# Side-chain swaps in an antibody Fv against a HicB-like antitoxin

The target is a bacterial protein containing a HicB-like antitoxin domain.

Target sequence: MKKGLNKLSYTVVFAAAEEGGYTATVPALPGCISEGDTFEQAKKNIAEAIGLYLEVTKPKDRASGLADFVIAPVSVSA

Starting Fv, numbered sequentially along each chain: VH: EVQLQQSGPELVKPGASVKISCKASGYKYPYEKDNWVKQSHGKSLEWIGDISTITGGISYNQKFKARATLTVDKSSSTAYMELRSLTSEDSAVYYCVKQYIDFRKLTFTNVWGTGTTVTVSS VL: DIVMTQSPASLAVSLGQRATISCRASKSVSYGGTDRLHWYQQKPGQPPKLLIYLASNLASGVPVRFSGSGSGTDFTLNIHPVEEEDVATYYCQHSNSDYNTFGSGTKLEIK

Co-folded model of the target and the binder:
């Protein structure tokens, strides 16, 4: 199996689409994106996308994928 | 589909520079990388380098690193390769190659430009 | 650096028969369990076209009579049955972590 290596874990950001469903992106893998009509479908689709991304790219080619990141709320005055 | 149109043929003297353009049209993919490849008459293909259209990261074949500069202009969807200090050994056809992933089809592919013939003569 | 050696340099095959083209890398082109080896077809007067990526995956629109196999250092492109439009030069290419190198090419003719 082409992606039968040890399991890897990637943080995925799911954003709800205006028409329903989700768009899934992977902060550690720039340009890796998928979508699905449901959360479960989007989760399945992004897993397949990650698999292909890792097969065709190299760690060197994914330079920004190793950067640390933080997700936090920021309060502003309205 | 993606199509790549390159700038026209160049006839130049030794010691000069050329800058080849490669304009992309068609669908834009979330993951894309622009490569440049040299094909000398009767010889195999040589990879010159590549540049990520997402991160701007550049890798060069060491043979060309001192003389080649890769850039992209995202607003015009145009990639450029400049090659300096030309000699007769640089006479060749130069291709831009866009590699990308189609996440809907789960496929990897690339598309080659039309080619730019560079002739270096005294 | 990895040297890509193709054999034969040229071959002539009858219509309907099998063409077999070999590509050998001086070092393994496997990375993370994936063979980073691709095959291209270049017809006269045209730019190359991707046929096979990652050793055995058919590129979009490529007929199933093309197939790739092999792993590590030894790879094979098969064309069966050979048709008239297959007259071309075929190149293998690796893409490891540092750079890309193409093979010297194999010219296919119909006899």
């Amino acid at each position: 199996m082409k992606k039968g290596l040890n399991k890897l874990s990637y943080t995925v950001v799911f954003a709800a689409a205006e028409e329903g469903g989700y768009t899934a992106t992977v902060p550690a893998l720039p340009g890796c994106i998928s979508e699905g009509d449901t959360f479960e479908q989007a989760k399945k689709n992004i897993a397949e996308a990650i698999g292909l991304y890792l097969e065709v790219t190299k760690p060197k080619d994914r330079a920004s994928g190793l950067a640390d990141f933080v997700i936090a709320p920021v309060s502003v005055s309205a | 589909e993606v199509q790549l149109q390159q700038s026209g043929p160049e006839l130049v003297k030794p010691g000069a520079s050329v800058k080849i353009s490669c304009k992309a049209s068609g669908y834009k993919y979330p993951y894309e990388k622009d490569n440049w490849v040299k094909q000398s008459h009767g010889k195999s293909l040589e990879w010159i380098g590549d540049i990520s259209t997402i991160t701007g990261g550049i890798s060069y074949n060491q043979k060309f690193k001192a003389r080649a500069t890769l850039t992209v202009d995202k607003s015009s969807s145009t990639a450029y390769m400049e090659l300096r200090s030309l000699t007769s050994e640089d006479s060749a056809v130069y291709y831009c190659v866009k590699q990308y992933i189609d996440f809907r089809k789960l496929t990897f592919t690339n598309v080659w430009g039309t080619g730019t013939t560079v002739t270096v003569s005294s | 650096d990895i040297v890509m050696t193709q054999s034969p340099a040229s071959l002539a095959v009858s219509l309907g028969q099998r063409a077999t083209i070999s590509c050998r890398a001086s070092k393994s082109v496997s990375y993370g369990g994936t063979d980073r080896l691709h095959w291209y077809q270049q017809k006269p007067g045209q730019p190359p076209k991707l046929l096979i990526y990652l050793a055995s995956n058919l590129a979009s629109g490529v007929p199933v009579r093309f197939s790739g196999s092999g792993s590590g250092t030894d790879f094979t492109l098969n064309i069966h049955p050979v048709e008239e439009e297959d007259v071309a030069t075929y190149y293998c290419q690796h893409s490891n972590s540092d750079y890309n190198t193409f093979g010297s090419g194999t010219k296919l003719e119909i006899k």

Nothing here is measured: all structures and effects on binding are computed predictions.

## VL Glu34 and Phe98

Computationally, the variant carrying glutamate in place of VL Thr34 and phenylalanine in place of VL Asp98 binds far less favorably than the starting design. Originally, VL Thr34 grazes target Glu55, and VL Asp98 grazes target Lys58 and Lys60. The variant cannot be placed reliably on the target. Adding an acid beside a glutamate, or removing one near lysines, could be responsible.

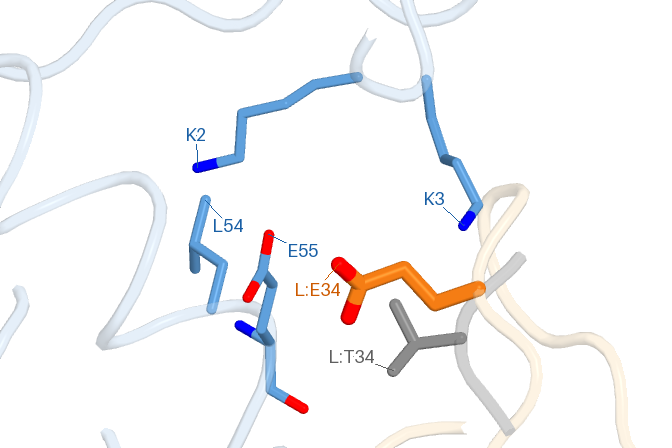
Glutamate (orange) in place of VL Thr34 (gray), with target Lys2, Lys3, Leu54 and Glu55 (blue). Here and below, any dashes link polar atoms that lie close in one sampled model; the description keeps to bonds found in a majority of the models.

## VH His30 and Asn104, VL Tyr97

Applied to the starting design, histidine in place of VH Pro30, asparagine in place of VH Arg104 and tyrosine in place of VL Ser97 are predicted to disfavor binding. Beforehand, the proline rests against target Gly31 and Ile33, the arginine has no stable partner, and the serine skims target Lys58 and Lys60. Lost proline packing is one possible cause, but the variant's binding geometry is uncertain.

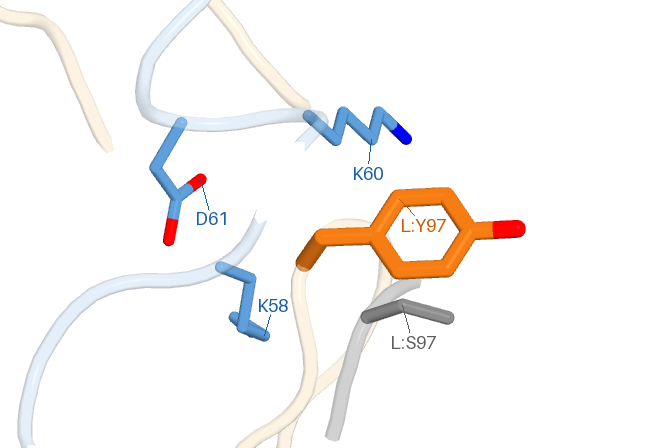
Tyrosine in place of VL Ser97, overlaid on the earlier pose, with target Lys58, Lys60 and Asp61.

## VL Thr95

With threonine in place of VL Ser95, the Fv is predicted to bind more tightly. Either residue only brushes target Lys58, but VL Asn100 gains a hydrogen bond to that lysine, so the added methyl may help by settling the loop. This variant becomes the best design so far.

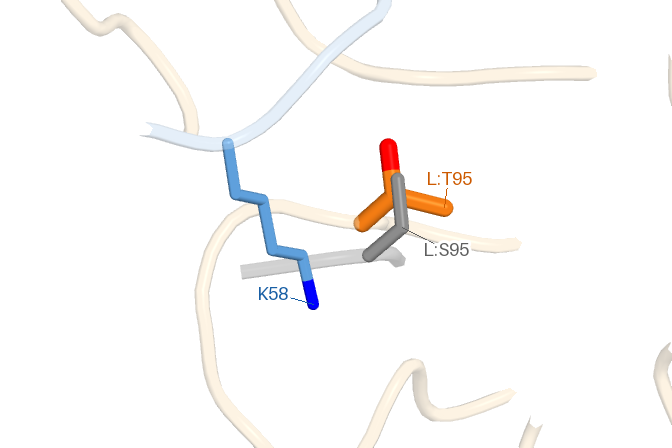
Threonine in place of VL Ser95, with target Lys58.

## VH Lys104

Computationally, the variant carrying lysine in place of VH Arg104 binds comparably to the best design so far. The arginine makes no lasting contact, and the lysine, with the same charge, just reaches target Glu35. The swap is not kept.

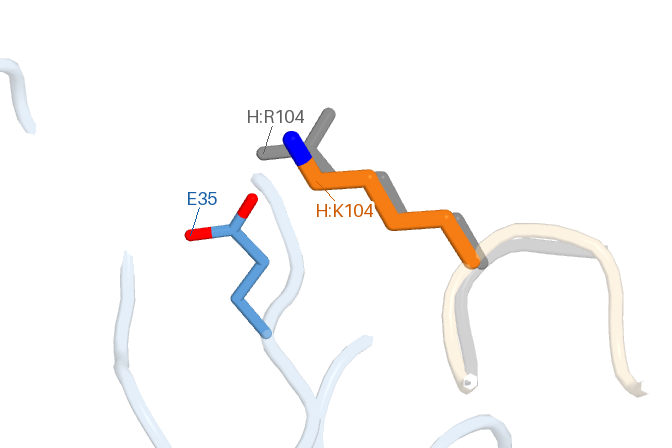
Lysine in place of VH Arg104, with target Glu35.

## VH Asn30 and Ile108

Together, asparagine in place of VH Pro30 and isoleucine in place of VH Phe108 strongly disfavor predicted binding. Before the swaps, the proline lies against target Gly31 and Ile33, and the phenylalanine against target Val56. No dependable pose emerges afterward. Disturbing either nonpolar contact could explain the loss.

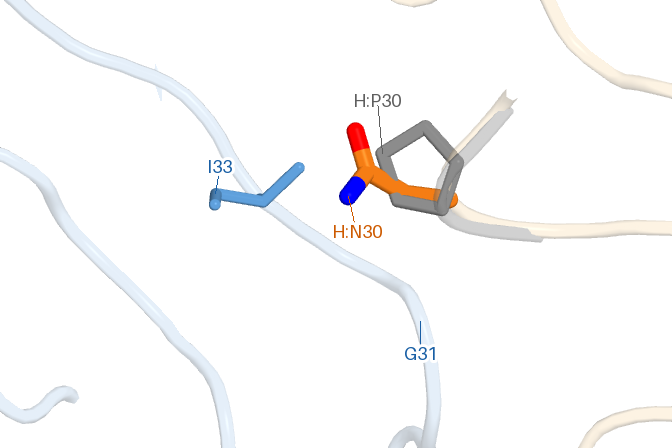
Asparagine in place of VH Pro30, with target Gly31 and Ile33.

## VL Asp34

With aspartate in place of VL Thr34, the Fv is expected to bind more loosely. In the best design so far, the threonine sits against Glu55 on a target helix. Aspartate keeps that contact but brings negative charges together. Repulsion is the likely cause, consistent with the earlier variant bearing glutamate here.

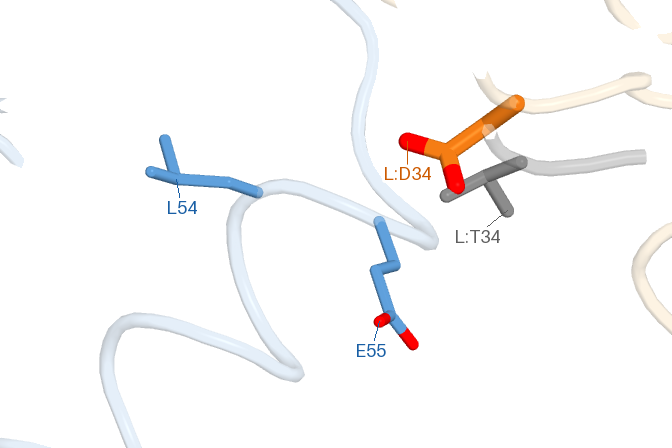
Aspartate in place of VL Thr34, with target Leu54 and Glu55.

## VH Asn52 and Ala110, VL Glu32

Computationally, the variant carrying asparagine in place of VH Ser52, alanine in place of VH Asn110 and glutamate in place of VL Gly32 binds more favorably than the best design so far. None of the old residues engages the target steadily. Of the new ones, only VH Asn52 does, hydrogen-bonding to target Asp61. Its longer reach may explain the gain, although no variant isolates it. All three swaps are carried forward.

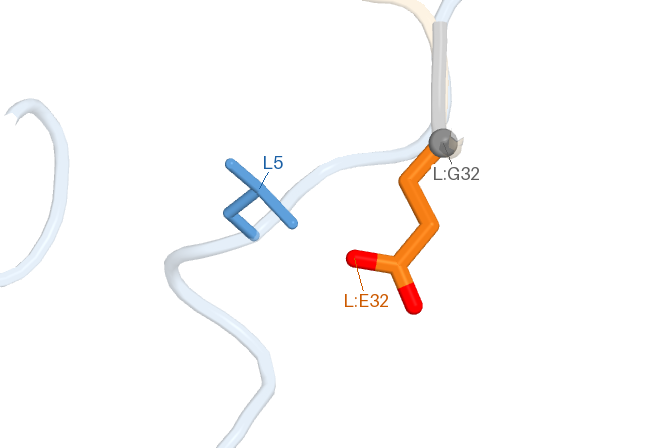
Glutamate in place of VL Gly32, with target Leu5.

## VH Val54 and Leu101

Applied to this updated design, valine in place of VH Ile54 and leucine in place of VH Ile101 are predicted to favor binding. The valine retains contact with target Pro30 and adds Gly31 in the same loop. The leucine, like its predecessor, nestles against the target's helical Leu52, Tyr53 and Val56.

Elsewhere, VH Phe103 trades target Gly31 for Leu52, and VL Leu54 loses target Val56. The hydrophobic surfaces may fit together better, though neither swap can be credited alone. Both are kept.

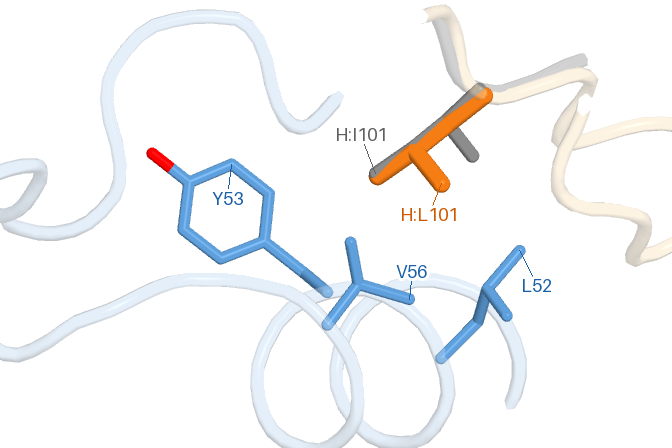
Leucine in place of VH Ile101, with target Leu52, Tyr53 and Val56.

## VH Ser101, VL Val99

With serine in place of VH Leu101 and valine in place of VL Tyr99, modelled binding is much looser. The small, polar serine gives up target Leu52 and Tyr53 and scarcely reaches Val56, while VH Phe103 loses target Ile33. The valine forfeits only a glancing contact with target Lys58, so lost packing on the helix seems the likelier cause.

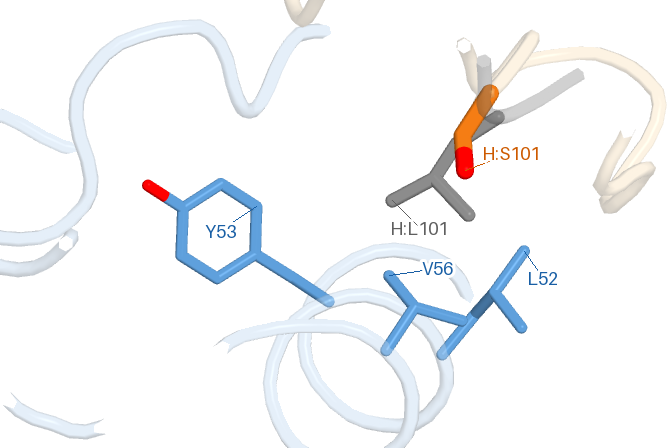
Serine in place of VH Leu101, with target Leu52, Tyr53 and Val56.

## VH Phe31 and Lys104

Computationally, the variant carrying phenylalanine in place of VH Tyr31 and lysine in place of VH Arg104 binds about as well as the best design so far. Without its hydroxyl, the ring loses a hydrogen bond to target Asp61, but stays on target Tyr53 and Thr57 and adds packing against Gly31 and Asp61. The lysine forms a salt bridge with target Glu35 that the arginine lacks. These changes may be minor or may cancel, and neither swap is retained.

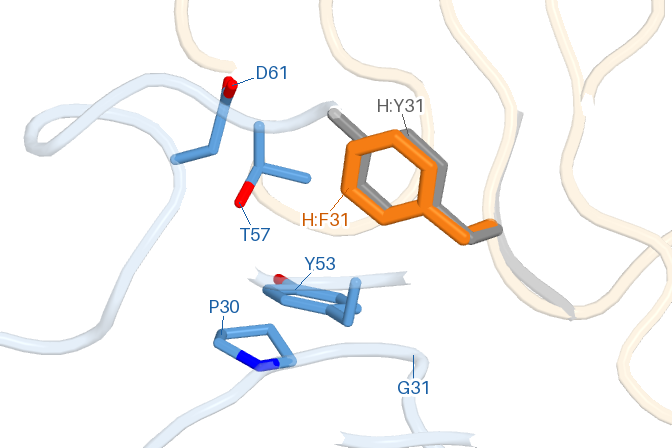
Phenylalanine in place of VH Tyr31, with target Gly31, Tyr53, Thr57 and Asp61.

## VH Lys104, VL Ala96

Lysine in place of VH Arg104, combined with alanine in place of VL Asn96, is predicted to be binding-neutral. Neither old residue holds a steady contact at this stage, nor does the alanine. Salt bridges form from VH Lys104 to target Glu35 and from VL Asp35 to target Lys2, and VL Arg36 settles against target Glu55. VH Tyr31, however, loses its hydrogen bond to target Asp61. The swaps are dropped.

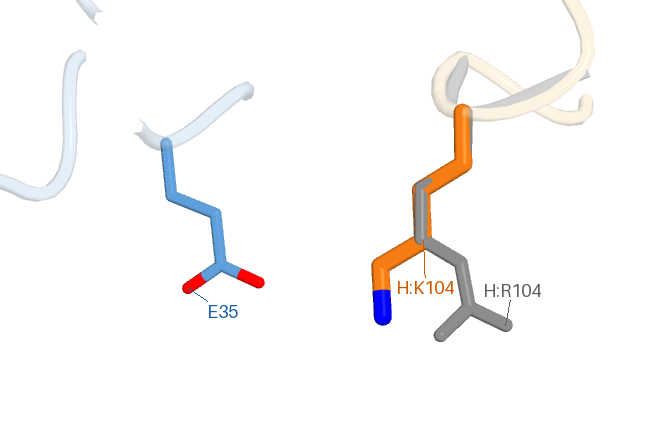
Lysine in place of VH Arg104, with target Glu35.

## VH Phe31, VL Leu31 and Lys57

With phenylalanine in place of VH Tyr31, leucine in place of VL Tyr31 and lysine in place of VL Asn57, the Fv is expected to bind much like the best design so far. The VH ring again exchanges its hydrogen bond to target Asp61 for packing. The leucine grazes target Pro59, as the VL tyrosine does. The lysine adds a salt bridge to target Glu55 from a previously unengaged position, without evident net benefit. None is kept.

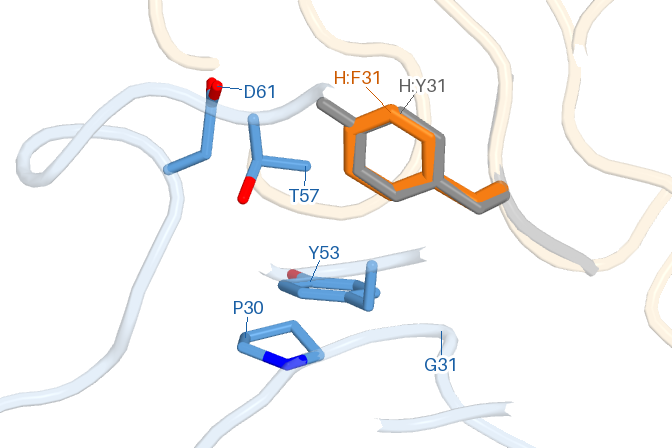
Phenylalanine in place of VH Tyr31, with target Tyr53, Thr57 and Asp61.

## VL Thr30 and Leu31

Computationally, the variant carrying threonine in place of VL Ser30 and leucine in place of VL Tyr31 binds comparably to the best design so far, which stands. VL position 30 remains unengaged, while the leucine keeps a faint contact with target Pro59 and adds one with Lys58. Both positions appear peripheral. The hydrogen bond from VH Tyr31 to target Asp61 disappears without apparent cost.

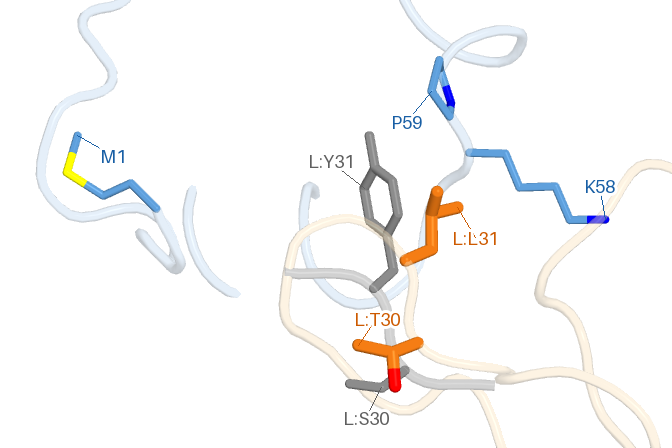
Threonine in place of VL Ser30 and leucine in place of VL Tyr31, with target Met1, Lys58 and Pro59.

## VH Ala103 and Ser107

Applied to the best design so far, alanine in place of VH Phe103 and serine in place of VH Thr107 strongly disfavor predicted binding. The phenylalanine spans target Cys32, Ile33, Ala49, Leu52 and Tyr53, whereas alanine only skims Ile33 and Ala49. VH position 107 brushes target Leu52 either way, so losing the ring probably dominates, despite new packing of VH Pro30 against target Gly31.

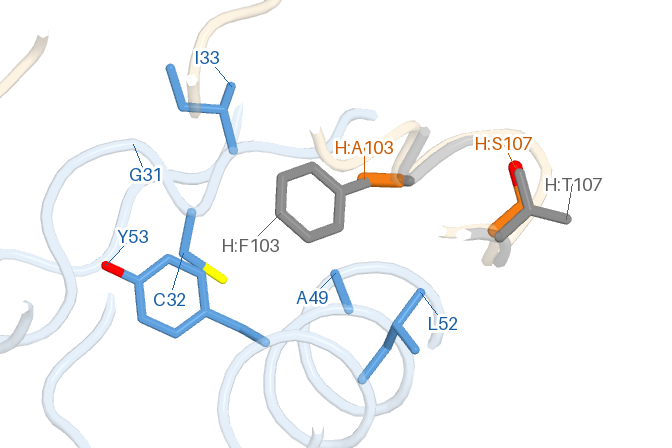
Alanine in place of VH Phe103 and serine in place of VH Thr107, with target Cys32, Ile33, Ala49, Leu52 and Tyr53.

## VH Pro33 and Trp59

With proline in place of VH Lys33 and tryptophan in place of VH Ser59, the Fv is predicted to bind far more loosely. Proline removes a salt bridge to target Asp61 and may distort the backbone. Tryptophan replaces a hydrogen bond to target Lys60 with packing. New contacts elsewhere, including a salt bridge from VH Asp50 to target Lys60, apparently fail to compensate.

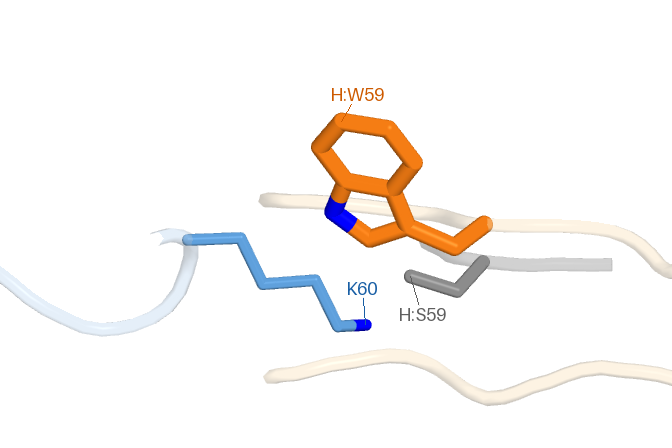
Tryptophan in place of VH Ser59, with target Lys60.

## VH Thr59 and Leu108

Computationally, the variant carrying threonine in place of VH Ser59 and leucine in place of VH Phe108 binds on a par with the best design so far. Threonine preserves the hydrogen bond to target Lys60, and leucine the nonpolar contact with target Val56, which plausibly explains the tolerance. Neither is adopted.

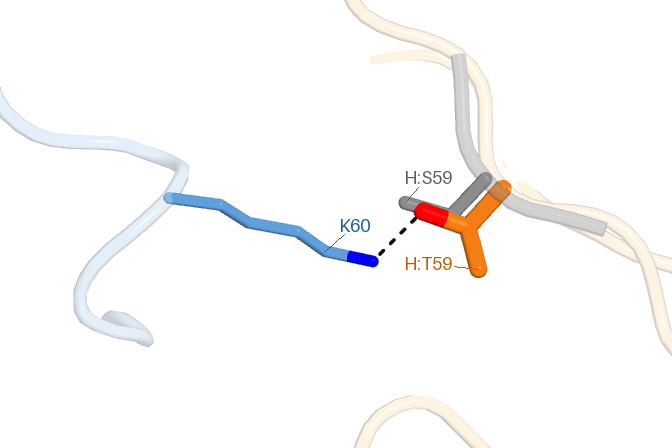
Threonine in place of VH Ser59, with target Lys60.

## The final design and what the predictions favor

The best design overall carries VH Asn52, Val54, Leu101 and Ala110 with VL Glu32 and Thr95. It is predicted to bind far better than the start, through a confidently modelled interface.

Final sequence: VH: EVQLQQSGPELVKPGASVKISCKASGYKYPYEKDNWVKQSHGKSLEWIGDINTVTGGISYNQKFKARATLTVDKSSSTAYMELRSLTSEDSAVYYCVKQYLDFRKLTFTAVWGTGTTVTVSS VL: DIVMTQSPASLAVSLGQRATISCRASKSVSYEGTDRLHWYQQKPGQPPKLLIYLASNLASGVPVRFSGSGSGTDFTLNIHPVEEEDVATYYCQHTNSDYNTFGSGTKLEIK

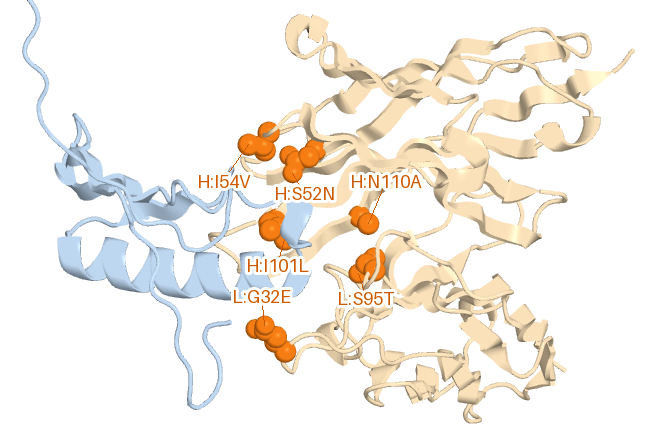
The final complex, with the target pale blue, the Fv pale orange and side chains changed from the start as orange spheres.

The predictions favor a hydrophobic center, with leucine at VH 101 on the target helix and a large ring at VH 103 reaching from that helix to target Ile33. Variants that shrink either fare far worse, although each includes another swap. Around this center, VH Val54 covers target Pro30 and Gly31, VH 31 accepts tyrosine or phenylalanine, and VH 108 accepts phenylalanine or leucine.

The target's charged stretch appears to suit polar partners: VH Lys33 and Asn52 for target Asp61, a small hydroxyl side chain at VH 59 for target Lys60, and VL Asn100, perhaps aided by VL Thr95, for target Lys58.

The predictions argue against an acid at VL 34, beside target Glu55. On the less direct evidence of combined swaps, they also discourage replacing VH Pro30 or pairing proline at VH 33 with tryptophan at VH 59. Variants that add salt bridges to target Glu35 or Glu55 bring no clear predicted gain.